A binder to this site on the PH domain of Drosophila Daughter of sevenless faces a chemically mixed surface. A helix and its neighboring strands present aromatic and aliphatic side chains alongside amides and acids, so covering the nonpolar surface also means accommodating polar groups. The binder here is a nanobody. All structures and binding effects are computed with a model, and none is measured.

Target sequence: RTFYEGWLIKSPPTKRIWRARWRRRYFTLKQGEIPEQFCLEYYTDHNCRKLKGVIDLDQCEQVDCGLRLENRKQKFQYMFDIKTPKRTYYLAAETEADMRDWVNCICQVCH

Starting nanobody: EVQLVESGGGLVQPGGSLRLSCAASGFKFHLYAMSWVRQAPGKGLEWVATISPFLGKTYYVDSVKGRFTISRDNAKKSLYLQMNSLRAEDTAVYYCARTILLVPGSIRGGYFDHRGQGTLVTVSS

Modelled complex:
Amino acid sequence: RTFYEGWLIKSPPTKRIWRARWRRRYFTLKQGEIPEQFCLEYYTDHNCRKLKGVIDLDQCEQVDCGLRLENRKQKFQYMFDIKTPKRTYYLAAETEADMRDWVNCICQVCH
Amino acid sequence: EVQLVESGGGLVQPGGSLRLSCAASGFKFHLYAMSWVRQAPGKGLEWVATISPFLGKTYYVDSVKGRFTISRDNAKKSLYLQMNSLRAEDTAVYYCARTILLVPGSIRGGYFDHRGQGTLVTVSS
Repeated sequence: RTFYEGWLIKSPPTKRIWRARWRRRYFTLKQGEIPEQFCLEYYTDHNCRKLKGVIDLDQCEQVDCGLRLENRKQKFQYMFDIKTPKRTYYLAAETEADMRDWVNCICQVCH
Repeated sequence: EVQLVESGGGLVQPGGSLRLSCAASGFKFHLYAMSWVRQAPGKGLEWVATISPFLGKTYYVDSVKGRFTISRDNAKKSLYLQMNSLRAEDTAVYYCARTILLVPGSIRGGYFDHRGQGTLVTVSS
């Protein structure tokens, strides 16, 4: 079951996130294989036909918000990140309210 | 814009029961943990119970375990507290509260950013 969903701008899979193109992905917050496990799945579109990746929130170590990033081609005012052992995901919401809703949802399930 | 309105308080004898309700509006109710807190006359606020948004997990202060049941109805944007086996020490104003986590990296960090006006529960012979 999908508990929350929406569009976010996601950092590229490189450690030098500002050197590559950021991508718009449709994120879904879902229950994992075991009860009380949660994950974020992200897709190319809202029909959820092509899965591009999965963030296992059981592996989430930290969620930070209030970051700002501006480069030559893009501005991100409503950013948060999800830190896992394998990767830090930087995500940008369209509005401050959307950012708060996402951060709250993720923080509620990361333990 | 966030509004929380409690109801269902009243006078009840020890051993009796009451059901409190809270009507929520102005936010995406289904995404937030919700809590009941209470304030006895001349005392500070005491956390009573919390219910999680997605899996409906419930948590209670020890003094009410087995007597109180927190529940929610996301379709009606409503929070409830069933209080059974009431005692004189349960006398308090009961508040419905939205629980929010804004501090990144704190799994246990949380606070009540909005609460209603409260509803008075008096347990007396």

Numbering is sequential along each chain and follows no antibody scheme. At the start, CDR1 residues K28, L31 and Y32 lie against the target helix around D101 and N104. In CDR2, F54 sits among hydrophobic side chains of the helix and strands, while in CDR3, L101 meets target Q108 and P104 meets target V63. Each round mutates the parent sequence, the best nanobody so far, and is judged against it.

Round 1 makes K28->F in CDR1, and predicted affinity is much lower. The lysine forms a salt bridge with target D101, whereas the phenylalanine variant cannot be placed reliably on the target. A bulky nonpolar ring is probably a poor neighbor for that carboxylate.

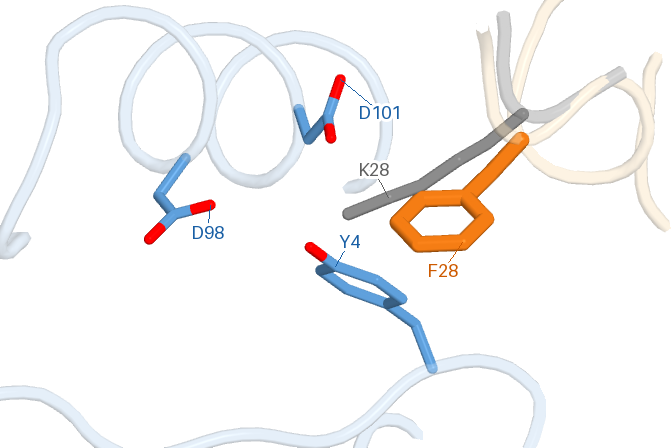
K28->F near target Y4, D98 and D101, with the old side chain in gray, the new one in orange and target residues in blue. Each close-up shows one of several predicted models, with close polar atoms joined by dashes; the text counts only contacts that most of the models share.

Round 2 tries I107->L in CDR3, leaving predicted affinity about the same. Neither isomer makes lasting contact with the target, which may be why the shape matters little. The parent sequence keeps I107.

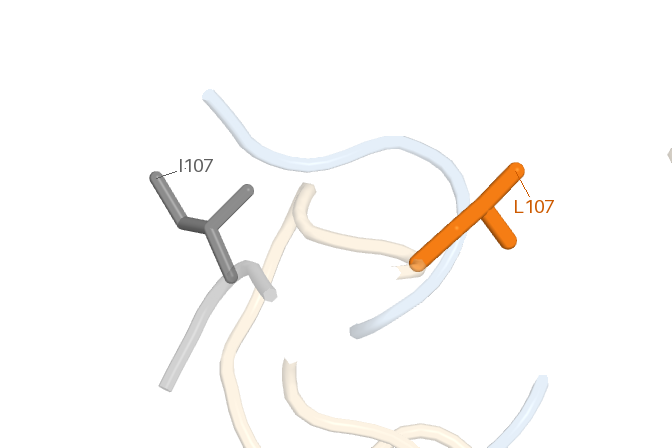
I107->L, with the old binder laid onto the new pose and no target residue close enough to draw.

In round 3, F54->M in CDR2 is predicted to destabilize the complex severely. The phenylalanine nestles among target F3, L29, F38, C105 and V109; with methionine, the model finds no convincing binding mode. Methionine is also hydrophobic, but a flexible chain may not fill this patch as a flat ring does.

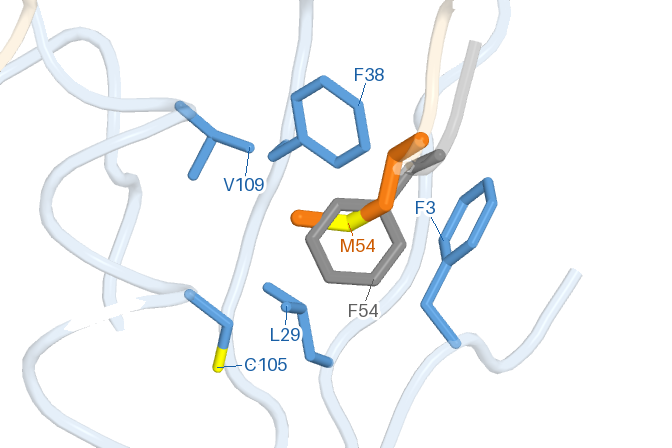
F54->M among target F3, L29, F38, C105 and V109.

Round 4 introduces L101->V in CDR3, and predicted affinity increases. Leucine rests against target Q108 alone, while valine also reaches C107 and makes a backbone hydrogen bond to N104. Elsewhere, binder L31 gains a backbone hydrogen bond to target Q108, and binder P104 meets target Q62. The shorter side chain seems to let the loops settle closer to the helix. V101 enters the parent sequence.

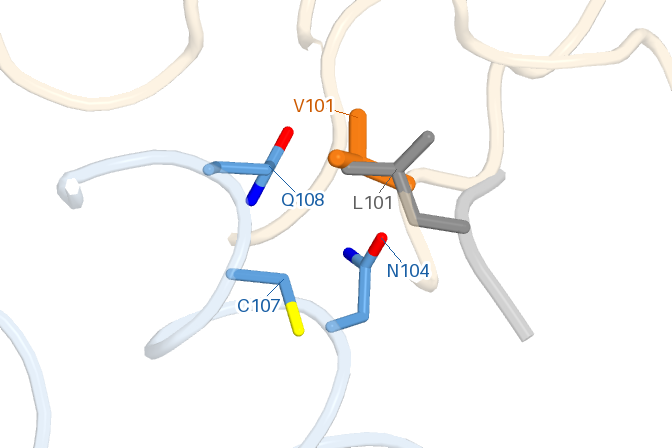
L101->V beside target N104, C107 and Q108.

Round 5 tests F54->V, with a negative predicted effect. Valine touches target F3, F38 and V109 but loses the ring's contacts with L29 and C105, presumably for lack of reach. A new contact between binder K28 and target Y4 does not make up the difference.

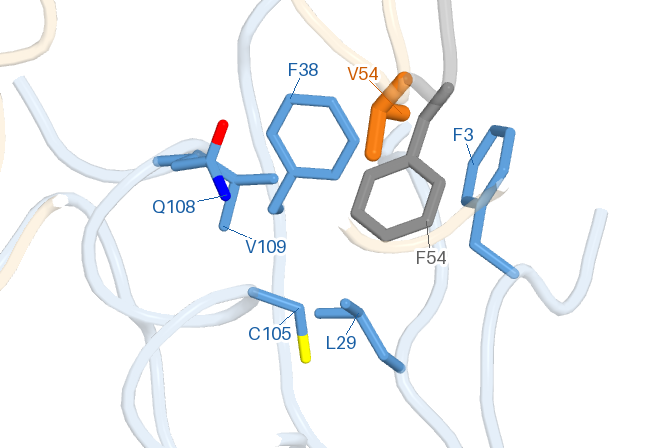
F54->V with target F3, L29, F38, C105, Q108 and V109.

Round 6 combines P53->I in CDR2 with L102->A in CDR3, and predicted affinity decreases sharply. In the parent sequence, P53 lies against target Q108, and L102 only grazes target V103, V63 and C107. The variant has no dependable docked structure. Losing proline may disturb the loop that presents F54, but the two mutations cannot be separated.

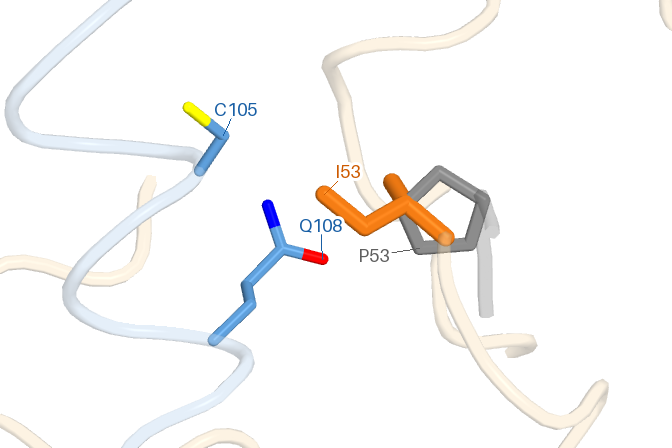
P53->I next to target C105 and Q108.

Round 7 makes K28->N, and predicted affinity is essentially unchanged. A hydrogen bond to target D101 replaces the salt bridge. Read with round 1, this suggests that the position needs a polar partner for the acid, though not necessarily a charge. K28 stays.

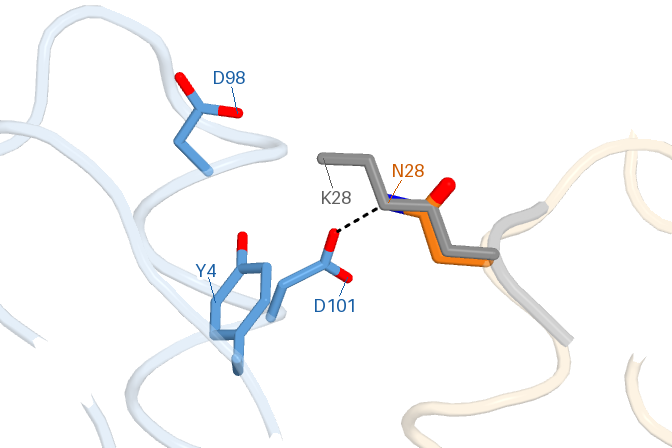
K28->N near target Y4, D98 and D101.

In round 8, Y32->D and F54->R together are predicted to weaken binding greatly. Binder Y32 hydrogen-bonds to target D101 and leans on N104, while F54 fills the hydrophobic patch; the variant's placement is too uncertain to assign contacts. An acid beside an acid and a charge within a nonpolar patch are both plausible causes.

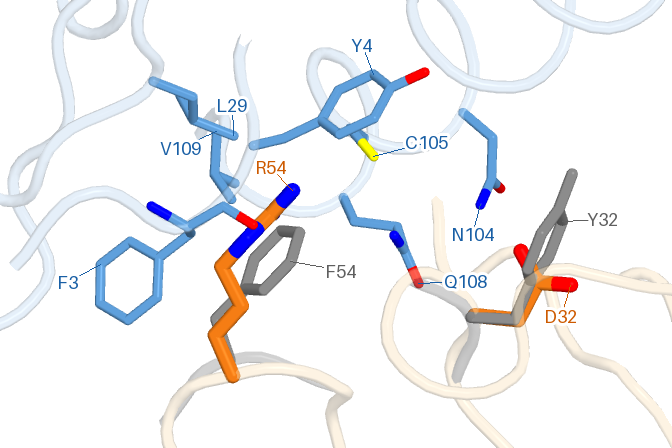
F54->R and Y32->D laid onto the earlier design's pose, with target F3, Y4, L29, N104, C105, Q108 and V109.

Round 9 pairs I100->V with V103->T in CDR3, and predicted affinity is higher. Before and after, binder position 100 only brushes target N104, and position 103 only brushes target C107. Binder A33 even loses a backbone hydrogen bond to target Q108, so the contacts do not explain the gain. Both mutations are carried forward.

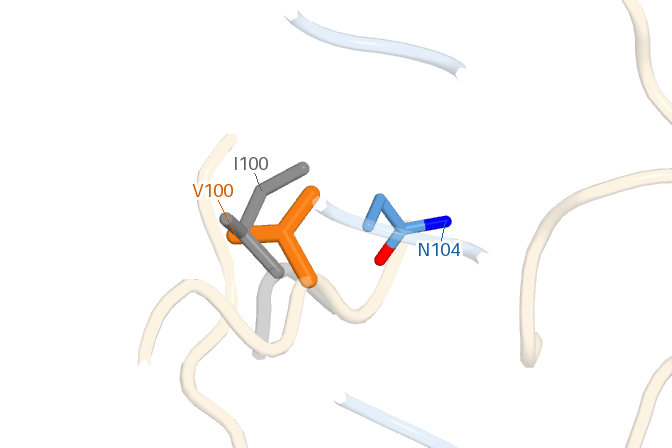
I100->V beside target N104.

Round 10 applies F54->V to the updated parent sequence, and predicted affinity is far lower. Valine retains target F3, F38 and V109 but gives up L29, C105 and Q108. Target Q108 also loses its hydrogen bond with the backbone of binder L31 and gains one with A33. The ring has broader contacts here than in round 5, which may explain the larger penalty.

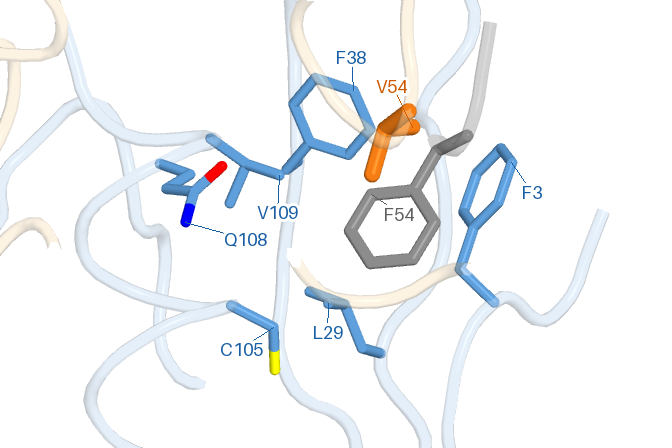
F54->V amid target F3, L29, F38, C105, Q108 and V109.

Round 11 brings T99->V and R108->H in CDR3, a pair predicted to stabilize the complex. Binder position 99 still just skims target N104, and position 108 still has no persistent partner. The change appears at binder S106, whose backbone now hydrogen-bonds to the backbones of target C107 and C110. One or both mutations may favor a loop shape that allows this pairing, and both join the parent sequence.

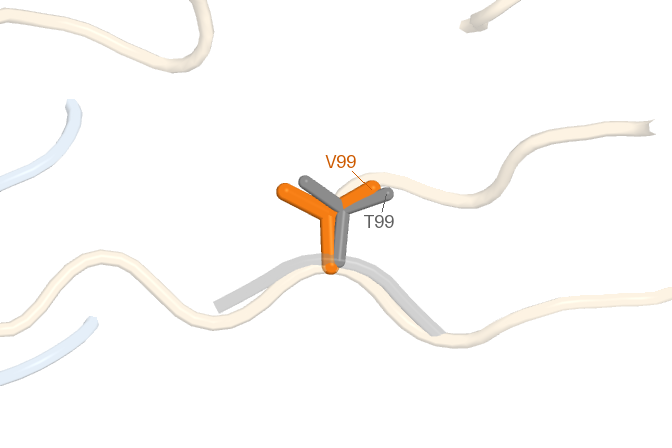
T99->V, with no target residue near enough to be shown.

Round 12 tries V101->P, and the predicted effect is strongly negative. Proline keeps the packing against target C107 and Q108 but loses the backbone hydrogen bond to N104, consistent with its lack of an amide hydrogen. The disturbance appears to spread: binder L31 and S106 lose their backbone bonds to target N104 and C107, respectively, and binder F54 comes away from target Q108.

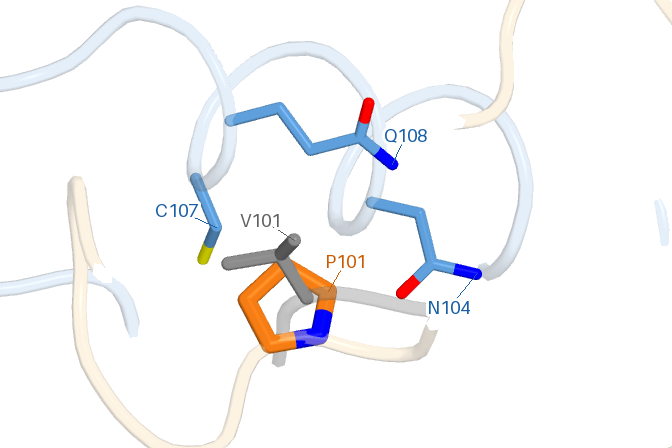
V101->P with target N104, C107 and Q108.

In round 13, K57->R in CDR2 has no appreciable predicted effect. Arginine preserves the salt bridge to target E36, though not lysine's packing against it. Either cation seems acceptable, and K57 is retained.

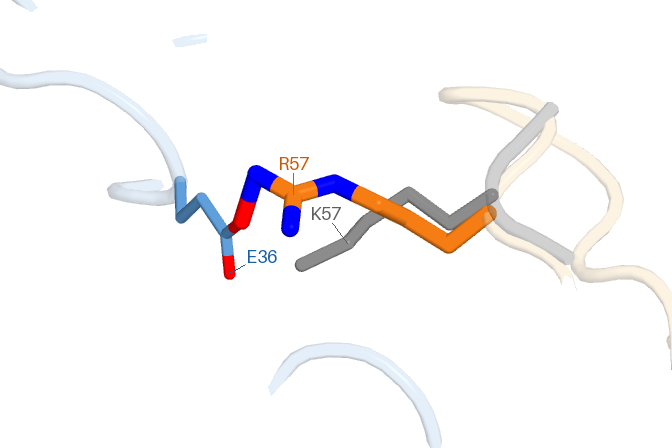
K57->R beside target E36.

Round 14 joins L55->I in CDR2 to P104->A in CDR3, and predicted affinity decreases. Isoleucine keeps contact with target E36 but loses F38, while alanine keeps target Q62, V63 and C110 but loses C107. Binder G105 also loses its backbone bond to target C107, and binder F54 and K57 no longer pack against target Q108 and E36. Looser packing in either loop could be responsible.

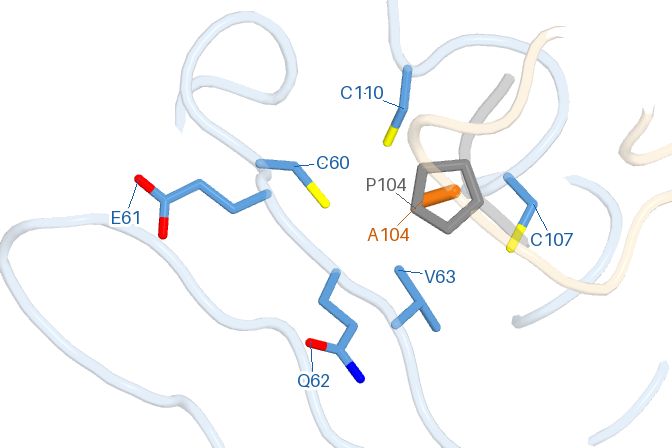
P104->A near target C60, E61, Q62, V63, C107 and C110.

Round 15 makes V101->W and T103->L, which together are predicted to weaken binding. Tryptophan keeps valine's contacts, while leucine loses threonine's faint touch on target C107. Binder L102 now lies against target R100, V103 and N104, but binder P104 leaves target Q62 and V63, and F54 leaves target Q108. The added bulk may shift CDR3 toward the helix at the expense of the strand.

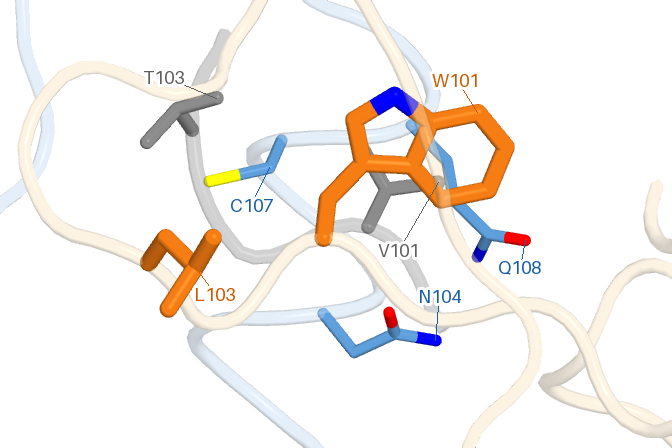
V101->W and T103->L with target N104, C107 and Q108.

Round 16 tests K57->G, and predicted affinity holds about level. Glycine gives up both the packing and the salt bridge with target E36. That ion pair evidently adds little, perhaps because water competes well for both charges. The parent sequence is unchanged.

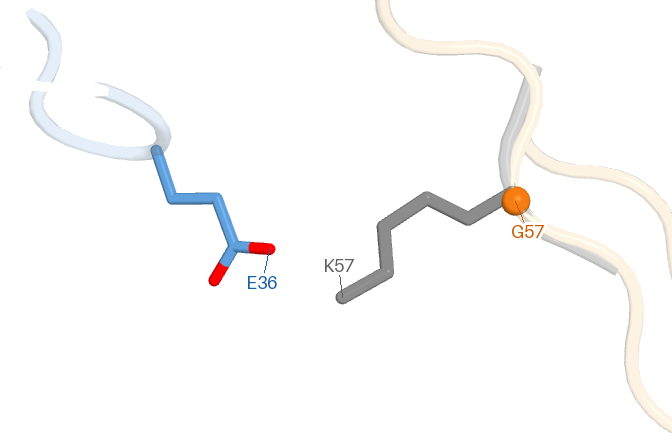
K57->G next to target E36.

In round 17, P104->A alone is predicted to destabilize the complex. Alanine still meets target Q62 and C110 but loses V63 and C107. Binder S106 loses its backbone bonds to target C107 and C110, and target Q108 loses contact with binder F54 while gaining a hydrogen bond with the backbone of A33. Proline probably supplies both packing and loop rigidity, and its loss could account for round 14 without any harm from L55->I.

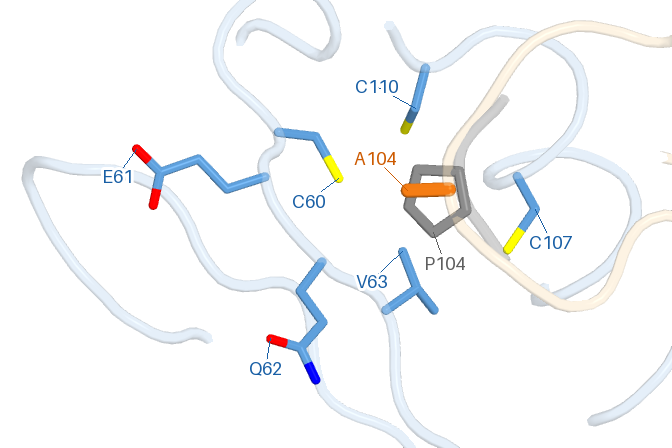
P104->A with target C60, E61, Q62, V63, C107 and C110.

The best design is the one from round 11, carrying T99->V, I100->V, L101->V, V103->T and R108->H, all in CDR3. Its predicted affinity is much higher than that of the starting nanobody, and its interface is modelled with confidence.

Best sequence: EVQLVESGGGLVQPGGSLRLSCAASGFKFHLYAMSWVRQAPGKGLEWVATISPFLGKTYYVDSVKGRFTISRDNAKKSLYLQMNSLRAEDTAVYYCARVVVLTPGSIHGGYFDHRGQGTLVTVSS

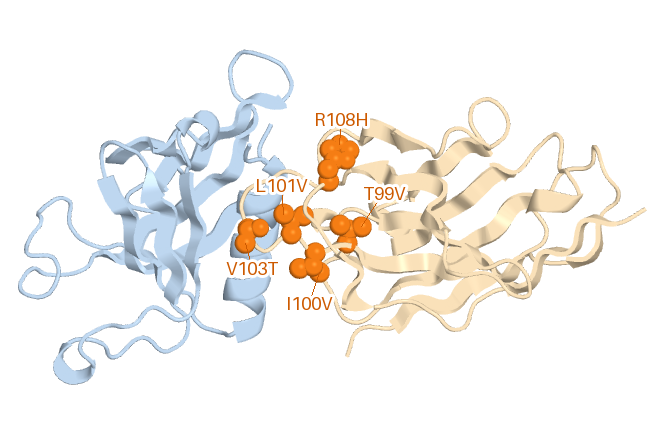
The whole final complex, with the target in pale blue, the binder in pale orange and side chains that differ from the start as orange spheres.

The predictions favor a binder that fills the target's hydrophobic patch and brings its own backbone close to the helix. Binder position 54 is best served by phenylalanine, spanning target F3, L29, F38, C105 and V109; smaller or more flexible side chains fare worse. Position 28 calls for a hydrogen-bond donor toward target D101, such as lysine or asparagine, rather than a nonpolar ring. Binder L31, Y32, P53 and L55 line the interface and are sensible to keep, although none is tested alone.

In CDR3, the predictions favor a compact valine at 101 with its backbone free to bond to target N104, proline at 104, and a loop that pairs G105 and S106 with the target backbone around C107 and C110. The mutations at 100 and 103, and at 99 and 108, are supported only as pairs. Proline at 101, alanine at 104, and added bulk at 101 and 103 together are best avoided. Binder positions 57 and 107 tolerate the substitutions tried, and the salt bridge to target E36 appears dispensable.